This binding site poses a mixed chemical problem. Greasy side chains lie close to acidic and basic ones, so a binder must bury oily surface while pairing charges a few residues away. The target is the histidine biosynthesis bifunctional protein HisIE from the Terrabacteria group, an enzyme of histidine synthesis. The binder is a nanobody, which reaches its target mainly through three loops, CDR1 to CDR3. Structures and outcomes alike were computed, not measured, so every statement about binding here is a prediction.

Target sequence: MIPAVVIEEDTKEVLMLAYMNEEAYDKTLETKRTWFYSRSRQSLWNKGGTSGNIQYVQSLYLDCDQDAIAVVVKQVGPACHTGEKTCFHYKII

Starting binder sequence: QVQLQESGGGLVQPGGSLRLSCAASGSISSFSAMGWYRQPPGKQREWVATILRSGSTYYADSVKGRFAISRDNAKNTVYLQMNDLKPEDTAVYYCNAARFTRISWGQGTQVTVSS

The predicted pose of the binder on its target:
Amino acid sequence: MIPAVVIEEDTKEVLMLAYMNEEAYDKTLETKRTWFYSRSRQSLWNKGGTSGNIQYVQSLYLDCDQDAIAVVVKQVGPACHTGEKTCFHYKII
Amino acid sequence: QVQLQESGGGLVQPGGSLRLSCAASGSISSFSAMGWYRQPPGKQREWVATILRSGSTYYADSVKGRFAISRDNAKNTVYLQMNDLKPEDTAVYYCNAARFTRISWGQGTQVTVSS
Repeated sequence: MIPAVVIEEDTKEVLMLAYMNEEAYDKTLETKRTWFYSRSRQSLWNKGGTSGNIQYVQSLYLDCDQDAIAVVVKQVGPACHTGEKTCFHYKII
Repeated sequence: QVQLQESGGGLVQPGGSLRLSCAASGSISSFSAMGWYRQPPGKQREWVATILRSGSTYYADSVKGRFAISRDNAKNTVYLQMNDLKPEDTAVYYCNAARFTRISWGQGTQVTVSS
């Protein structure tokens, strides 16, 4: 299971970070919509499957050590379940 | 670990065509993606084309409309049809196969486009 950072194509903003196992990765490639794995729920989930805030995959990259994924998407609506555009909205510095 | 062997490279004139083949030592139906990269002289390896398990294909902008990736699962082989070749297509072409984050690479085949 590896981290997947989700980046908005147009703005280059980091929208969220989630995790993929092999099945989530395969579904993401096949459907061109982001699928993740929740260890706490022990299940796959499709981002926006309930809310309609879908992430349409434009490109996907492995990092140089092949232990992280960057997914470039077109985001429908807010990416965070809080209603914010991104999950990284609490500024520290 | 699957072994990949490219073939079909060579010298070709500008505007010409070549078909590259990538034979796998095992079933290719288990890979989430197979594809082609190339390394031009003195440059970094760059992505060329990908074919997914589903059959969906994707291309770098520089080759779109000129190159076509395909596969034959019965022969465990992936192809890259290269048409309208240009001098900037000169490179060592590498096949790869990915299952999740595990990537296997071929040894490469030289393509030279020169008059």

Residues are numbered sequentially along each chain. In the starting model, the binder's CDR2 placed L52 against the target's L29, R53 in a salt bridge with D26, and Y58 against K32. Its CDR3 paired R99 with the target's E22, spread F100 over I2, N21, E22 and Y25, set T101 against I2 and L62, and rested I103 on L62 and Q66. This binder was the first reference. Each design below changed the current reference, and only a design predicted to bind better took its place.

## Design 1: L52Y/F100D

The L52Y/F100D variant looked like a much worse binder than the reference in the predictions, so the reference stayed. L52 had covered the target's L29, and F100 had covered I2, N21, E22 and Y25. Neither new side chain could be placed reliably. Aspartate is small and charged, a poor substitute for an aromatic ring on a partly greasy surface, but the pair cannot be separated.

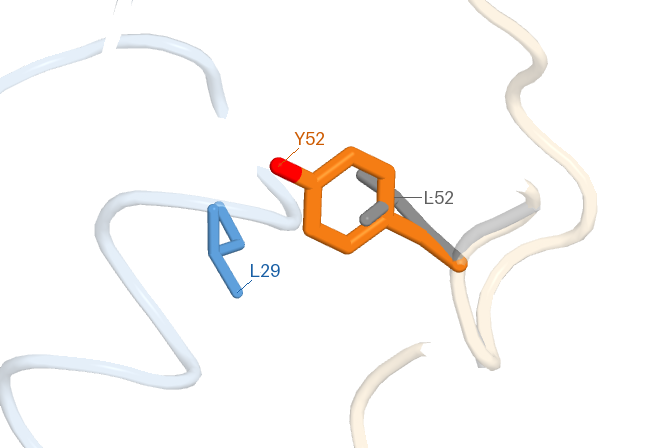
L52Y beside the target's L29, laid onto the earlier pose, with the old side chain gray, the new one orange and the target blue. Only one of the repeated predictions is pictured each time, with dashes for its possible hydrogen bonds; the description keeps to bonds found in a majority of the models.

## Design 2: R99K/T101L

The binder bearing R99K/T101L was predicted to stick to the target about as well as the reference, which was kept. In CDR3, K99 came only marginally near the target's E22, where R99 had formed a salt bridge. L101 still touched I2 but no longer L62. Both replacements kept the general character of a workable contact, positive at 99 and able to pack at 101, which may be why little changed.

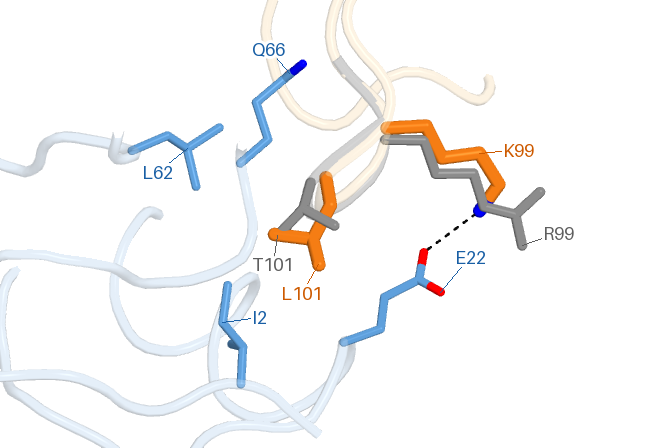
R99K and T101L with the target's I2, E22, L62 and Q66.

## Design 3: T101Y/I103G

With T101Y/I103G applied to the binder, binding was predicted to go up, and this design became the reference. Y101 kept the contacts with the target's I2 and L62, while G103 gave up those of I103 with L62 and Q66. Elsewhere, the side chain of Y58 gained a hydrogen bond to the backbone of L29. Tyrosine offers more surface for packing than threonine, a possible benefit, though the two replacements came together.

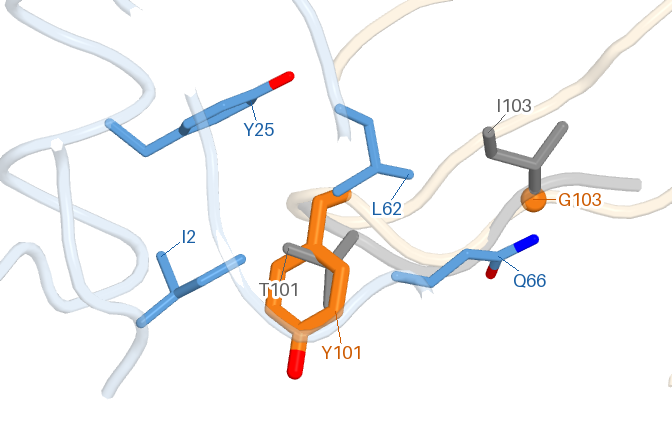
T101Y and I103G with the target's I2, Y25, L62 and Q66.

## Design 4: R53Q/F100T

Mutant R53Q/F100T; target binding was predicted to be strongly diminished, and the reference stood. R53 had bridged to the target's D26, and F100 had covered I2, N21, E22 and Y25. The model gave no dependable position for either newcomer. Glutamine lacks the charge to pair with D26, and threonine lacks the ring's greasy surface; either loss, or both, could be responsible.

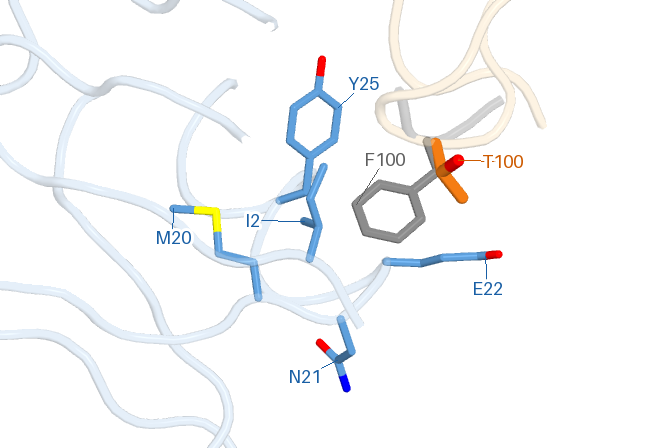
F100T with the target's I2, M20, N21, E22 and Y25.

## Design 5: G103I

The G103I variant looked like a worse binder than the reference in the predictions, and was not carried forward. This single replacement restored the starting residue, now beside Y101. I103 regained packing on the target's L62, yet Y58 lost its hydrogen bond to the backbone of L29. A bulky side chain here may disturb better contacts nearby.

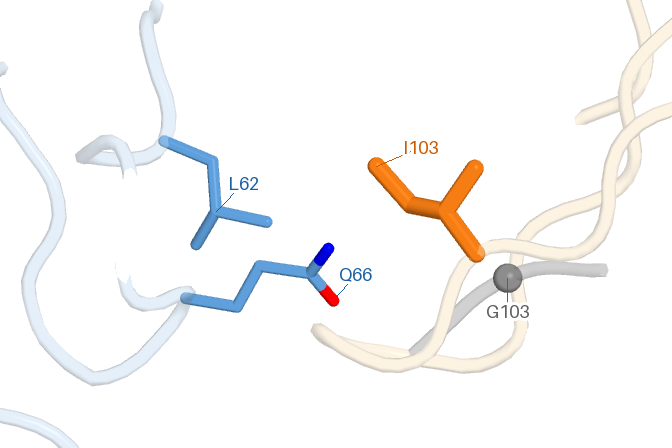
G103I with the target's L62 and Q66.

## Design 6: L52D/R53K/S54M

The binder bearing L52D/R53K/S54M was predicted to stick to the target far worse than the reference, which stayed. In CDR2, L52 had packed on the target's L29 and E30, R53 had bridged to D26, and S54 had hydrogen-bonded to E30. None of the replacements was placed with certainty. Putting a negative charge at 52, close to acidic E30, is one likely problem among three changes.

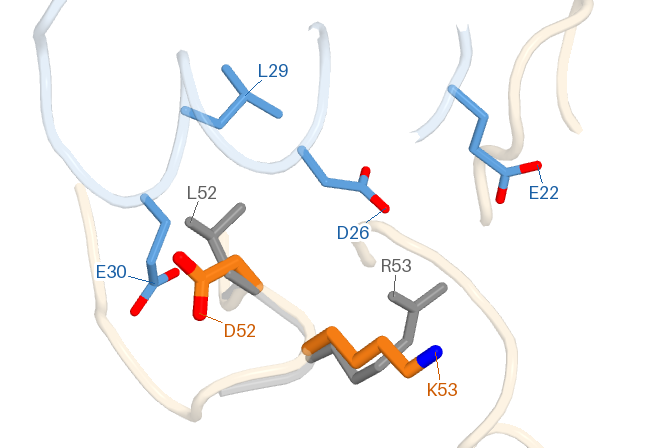
L52D and R53K with the target's E22, D26, L29 and E30, laid onto the earlier pose.

## Design 7: S32N/Y58D/Y101M

With S32N/Y58D/Y101M applied, binding was predicted to go down sharply, so the reference held. Yet the modelled contacts looked respectable. In CDR1, N32 made a hydrogen bond to the target's D26, where S32 had been marginal. D58 exchanged Y58's packing on K32 and bond to L29's backbone for a salt bridge with K32. M101 reached I2, Y25, L62 and I69. These contacts do not explain the size of the drop.

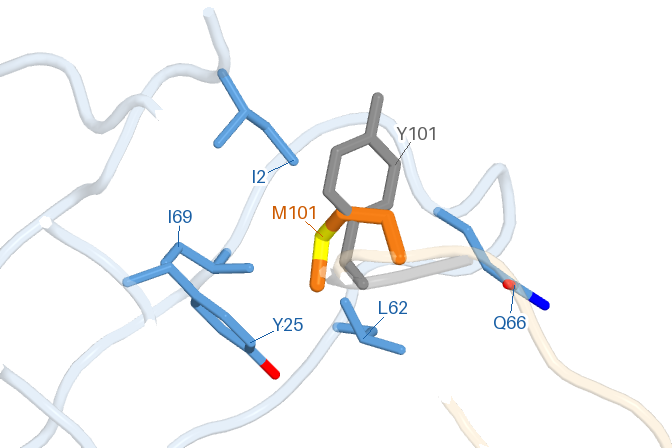
Y101M with the target's I2, Y25, L62, Q66 and I69.

## Design 8: L52Q

Mutant L52Q; target binding was predicted to be strongly diminished, and the reference remained. Here position 52 was tested alone. L52 had packed on the target's L29 and E30, whereas Q52 found no trustworthy placement. Glutamine is similar in size to leucine but polar, so losing the greasy contact with L29 is a reasonable explanation.

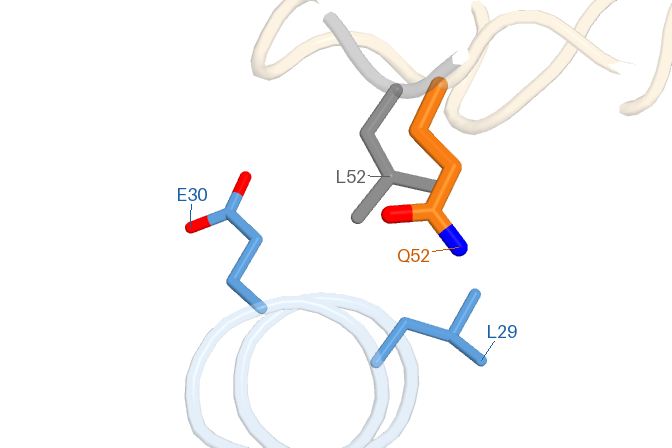
L52Q with the target's L29 and E30.

## Design 9: L52A/S54H/Y101E

The L52A/S54H/Y101E variant looked like a far worse binder than the reference in the predictions, and was dropped. The reference's L52 packed on the target's L29 and E30, S54 hydrogen-bonded to E30, and Y101 covered I2 and L62. The new contacts were too uncertain to read. Alanine offers less greasy surface than leucine, and glutamate puts a charge near greasy residues; the shares of blame are unknown.

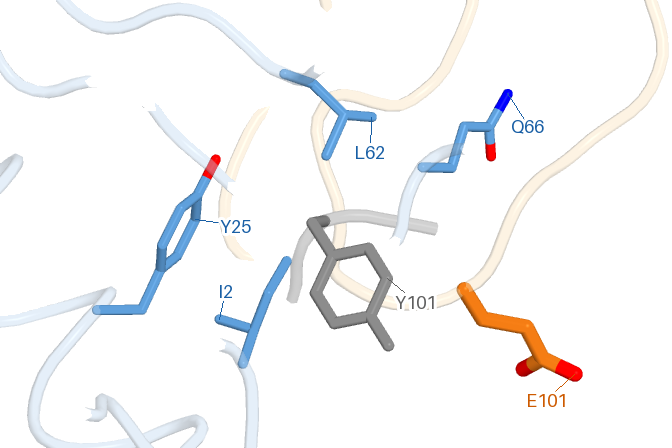
Y101E with the target's I2, Y25, L62 and Q66, laid onto the earlier pose.

## Design 10: F100Q/Y101F

The binder bearing F100Q/Y101F was predicted to stick to the target much worse than the reference, which was retained. F100 had spanned the target's I2, N21, E22 and Y25, and Y101 had packed on I2 and L62. Neither replacement settled into a reliable position. Phenylalanine at 101 kept an aromatic ring, so the polar glutamine at 100 is the likelier fault, though this design cannot prove it.

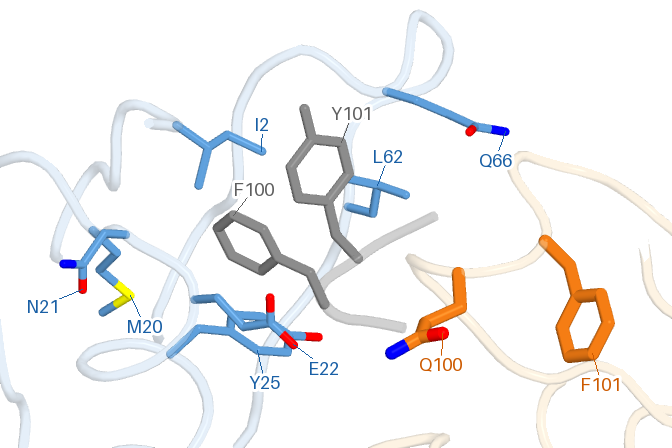
F100Q and Y101F with the target's I2, M20, N21, E22, Y25, L62 and Q66, laid onto the earlier pose.

## Design 11: R99K

With R99K applied alone, binding was predicted to stay flat, and the reference did not change. K99 kept the salt bridge with the target's E22 and also packed against it. Lysine and arginine are both positively charged, which probably suffices beside this acidic residue.

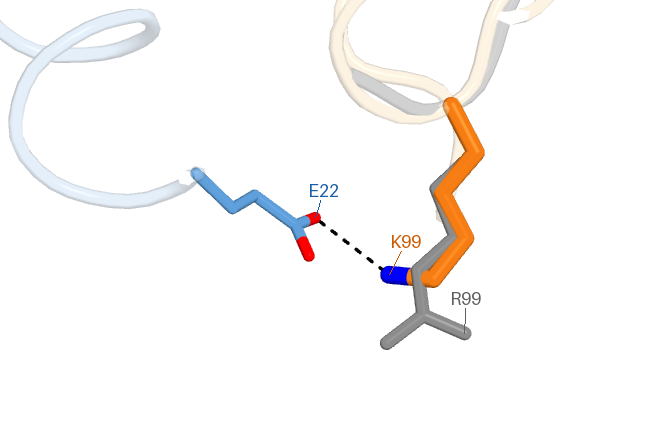
R99K with the target's E22.

## Design 12: R53L/Y101K

Mutant R53L/Y101K; target binding was predicted to be diminished, and the reference stayed. L53 made no lasting contact in place of R53's salt bridge with the target's D26. Y101's packing on I2 and L62 gave way to a hydrogen bond from K101's backbone to Q66. The whole pose shifted: R99 now bridged to D26 and packed on Y25, and A98's backbone bonded to Y25. Uncharged leucine cannot pair with D26, a plausible part of the loss.

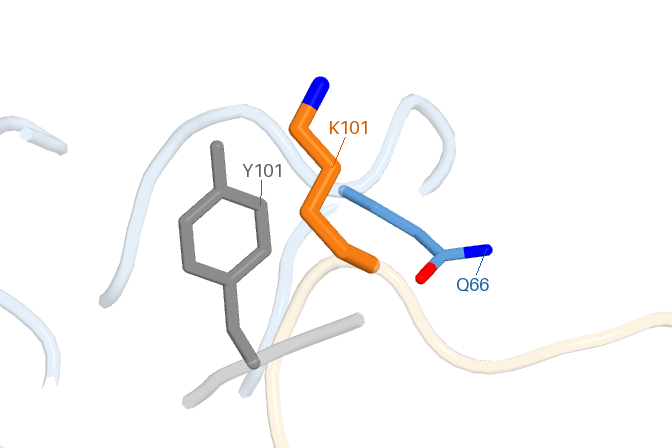
Y101K with the target's Q66, the old binder laid onto the new pose.

## Design 13: S56R

The S56R variant looked like a better binder than the reference in the predictions, and replaced it. In CDR2, S56 had hydrogen-bonded to the target's E30. R56 bonded instead to E30's backbone and also packed on that residue, while Y101 gained contact with Y25. A longer, positive side chain suits an acidic neighbor, which may explain the gain from this single replacement.

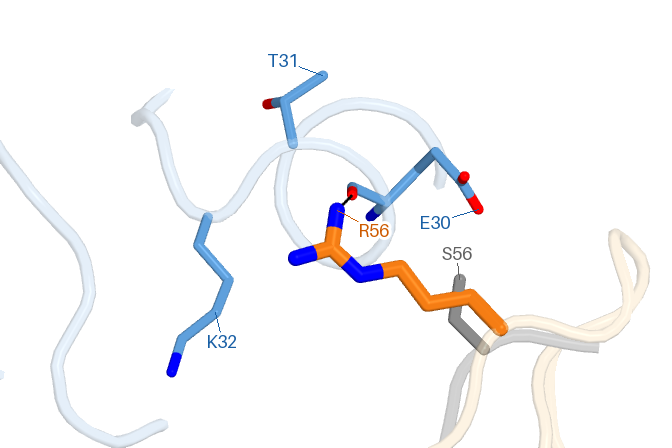
S56R with the target's E30, T31 and K32.

## Design 14: Y58D/Y101T

The binder bearing Y58D/Y101T was predicted to stick to the target worse than the reference, which was kept. D58 formed a salt bridge with the target's K32 but lost Y58's bond to L29's backbone. T101 held I2 and L62 and bonded to Q66's backbone, but let go of Y25. Losing two aromatic side chains may have cost more than the new polar contacts returned.

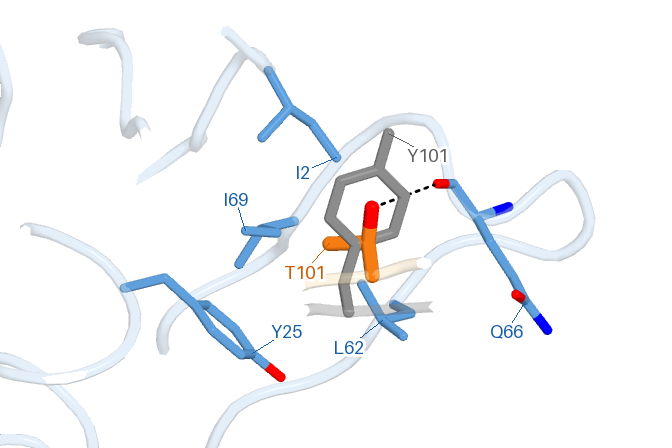
Y101T with the target's I2, Y25, L62, Q66 and I69.

## Design 15: Y58D/G103I

With Y58D/G103I applied, binding was predicted to go down sharply, leaving the reference in place. D58 again bridged to the target's K32, and I103 packed on L62 while its backbone bonded to Q66. Against that, S32 lost its hydrogen bond to D26 and Y101 its contact with Y25. As in design 5, isoleucine's bulk may have disturbed its surroundings, but Y58D changed too.

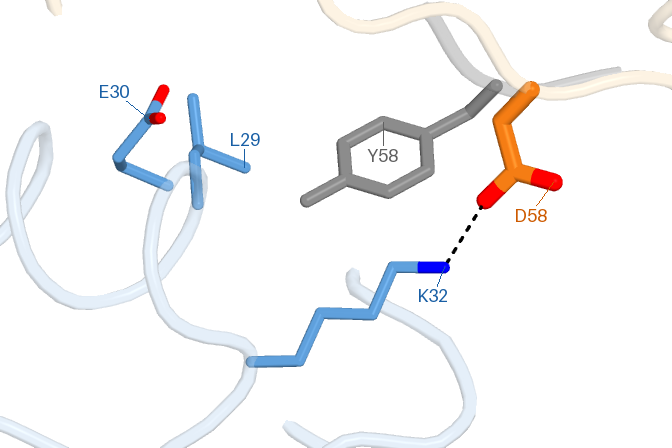
Y58D with the target's L29, E30 and K32.

## Design 16: F100Q/Y101N

Mutant F100Q/Y101N; target binding was predicted to be strongly diminished, and the reference survived. F100 had covered the target's I2, N21, E22 and Y25, and Y101 had packed on I2, Y25 and L62. No firm contacts could be assigned to the replacements. Both exchanged an aromatic ring for a smaller polar group, a poor match for the greasy part of this surface.

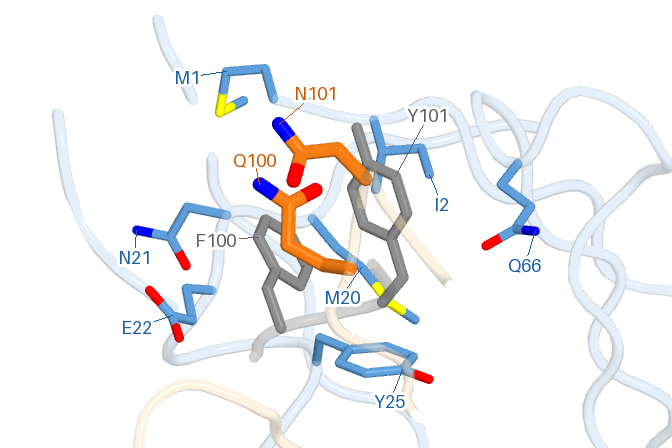
F100Q and Y101N with the target's M1, I2, M20, N21, E22, Y25 and Q66.

## Design 17: S54T/Y58N

The S54T/Y58N variant looked like a worse binder than the reference in the predictions, and went no further. T54 kept the hydrogen bond to the target's E30 and packed on it. N58 bonded to K32 but lost Y58's packing there and its bond to L29's backbone. R56 moved against K32, a like charge, and Y101 left Y25. Neutral asparagine cannot offset that crowding of positive charges, one possible reason for the decline.

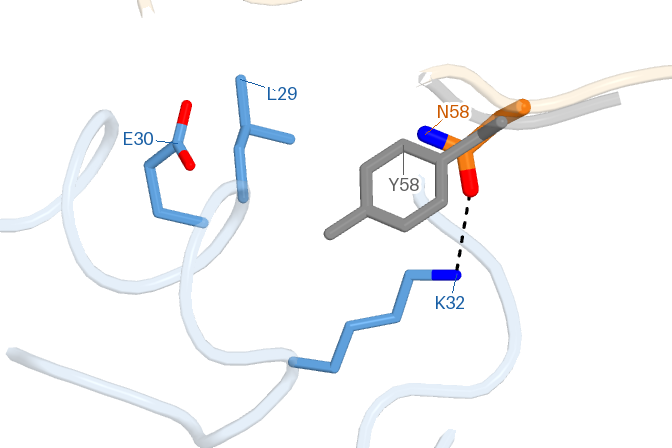
Y58N with the target's L29, E30 and K32.

## Design 18: Y58D/A98N/Y101T

The binder bearing Y58D/A98N/Y101T was predicted to stick to the target better than the reference, and took its place. D58 bridged to the target's K32, T101 kept only I2, and N98 added a hydrogen bond to Y25. S32 also packed on Y25, and S54's backbone bonded to E30. Design 14 had the same replacements without A98N and was predicted to be worse than the same reference, so N98 appears to make the difference in this setting. Its polar side chain can bond where alanine's cannot.

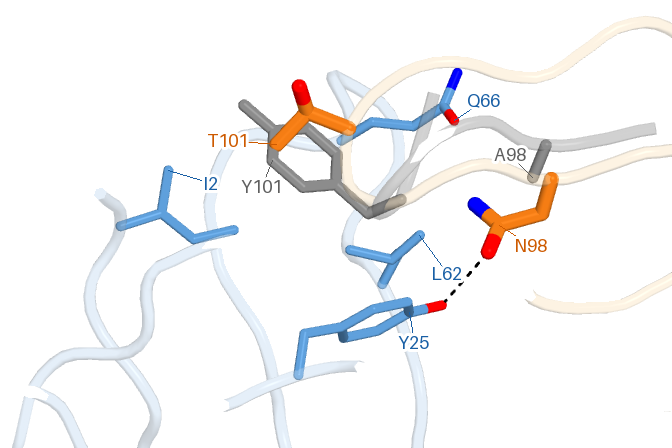
A98N and Y101T with the target's I2, Y25, L62 and Q66.

## The best design and what the site wants

Design 18 was the best predicted binder overall, with a large predicted improvement over the start. It differs from the starting binder by S56R, Y58D, A98N and I103G; position 101 returned to threonine.

Final binder sequence: QVQLQESGGGLVQPGGSLRLSCAASGSISSFSAMGWYRQPPGKQREWVATILRSGRTDYADSVKGRFAISRDNAKNTVYLQMNDLKPEDTAVYYCNANRFTRGSWGQGTQVTVSS

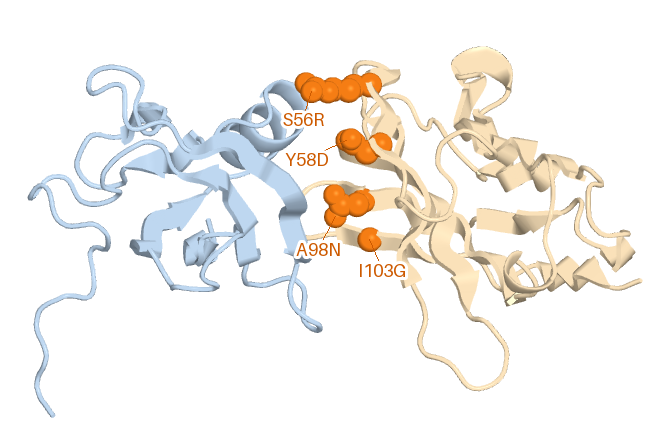
The whole final complex, target pale blue and binder pale orange, with the side chains that differ from the start as orange spheres.

The predictions favor a greasy anchor at each end of the interface. Leucine at 52 faces the target's L29, and glutamine there was predicted to be costly even alone. Phenylalanine at 100 covers I2, M20, N21, E22 and Y25. Aspartate, threonine and glutamine all accompanied large predicted losses at 100, though always alongside other changes.

Between these anchors, charge matters. A positive side chain at 99 suits E22, and arginine and lysine looked equivalent. Arginine at 53 pairs with D26; its replacements appeared only in weaker combinations, so its own value is likely but unproven. Arginine at 56 helped on its own, beside E30. Aspartate at 58 pairs with K32, but was favored only when asparagine at 98 was also present to bond with Y25.

Position 101 is more forgiving: threonine, leucine and tyrosine each appeared in competitive designs, so its best residue depends on its neighbors. Glycine at 103 was favored over isoleucine when tested alone beside Y101. The predictions therefore advise against polar replacements at 52 and 100, against giving up the positive charge at 53, and against judging a design by its number of contacts, since design 7 gained several and was still predicted to bind far worse.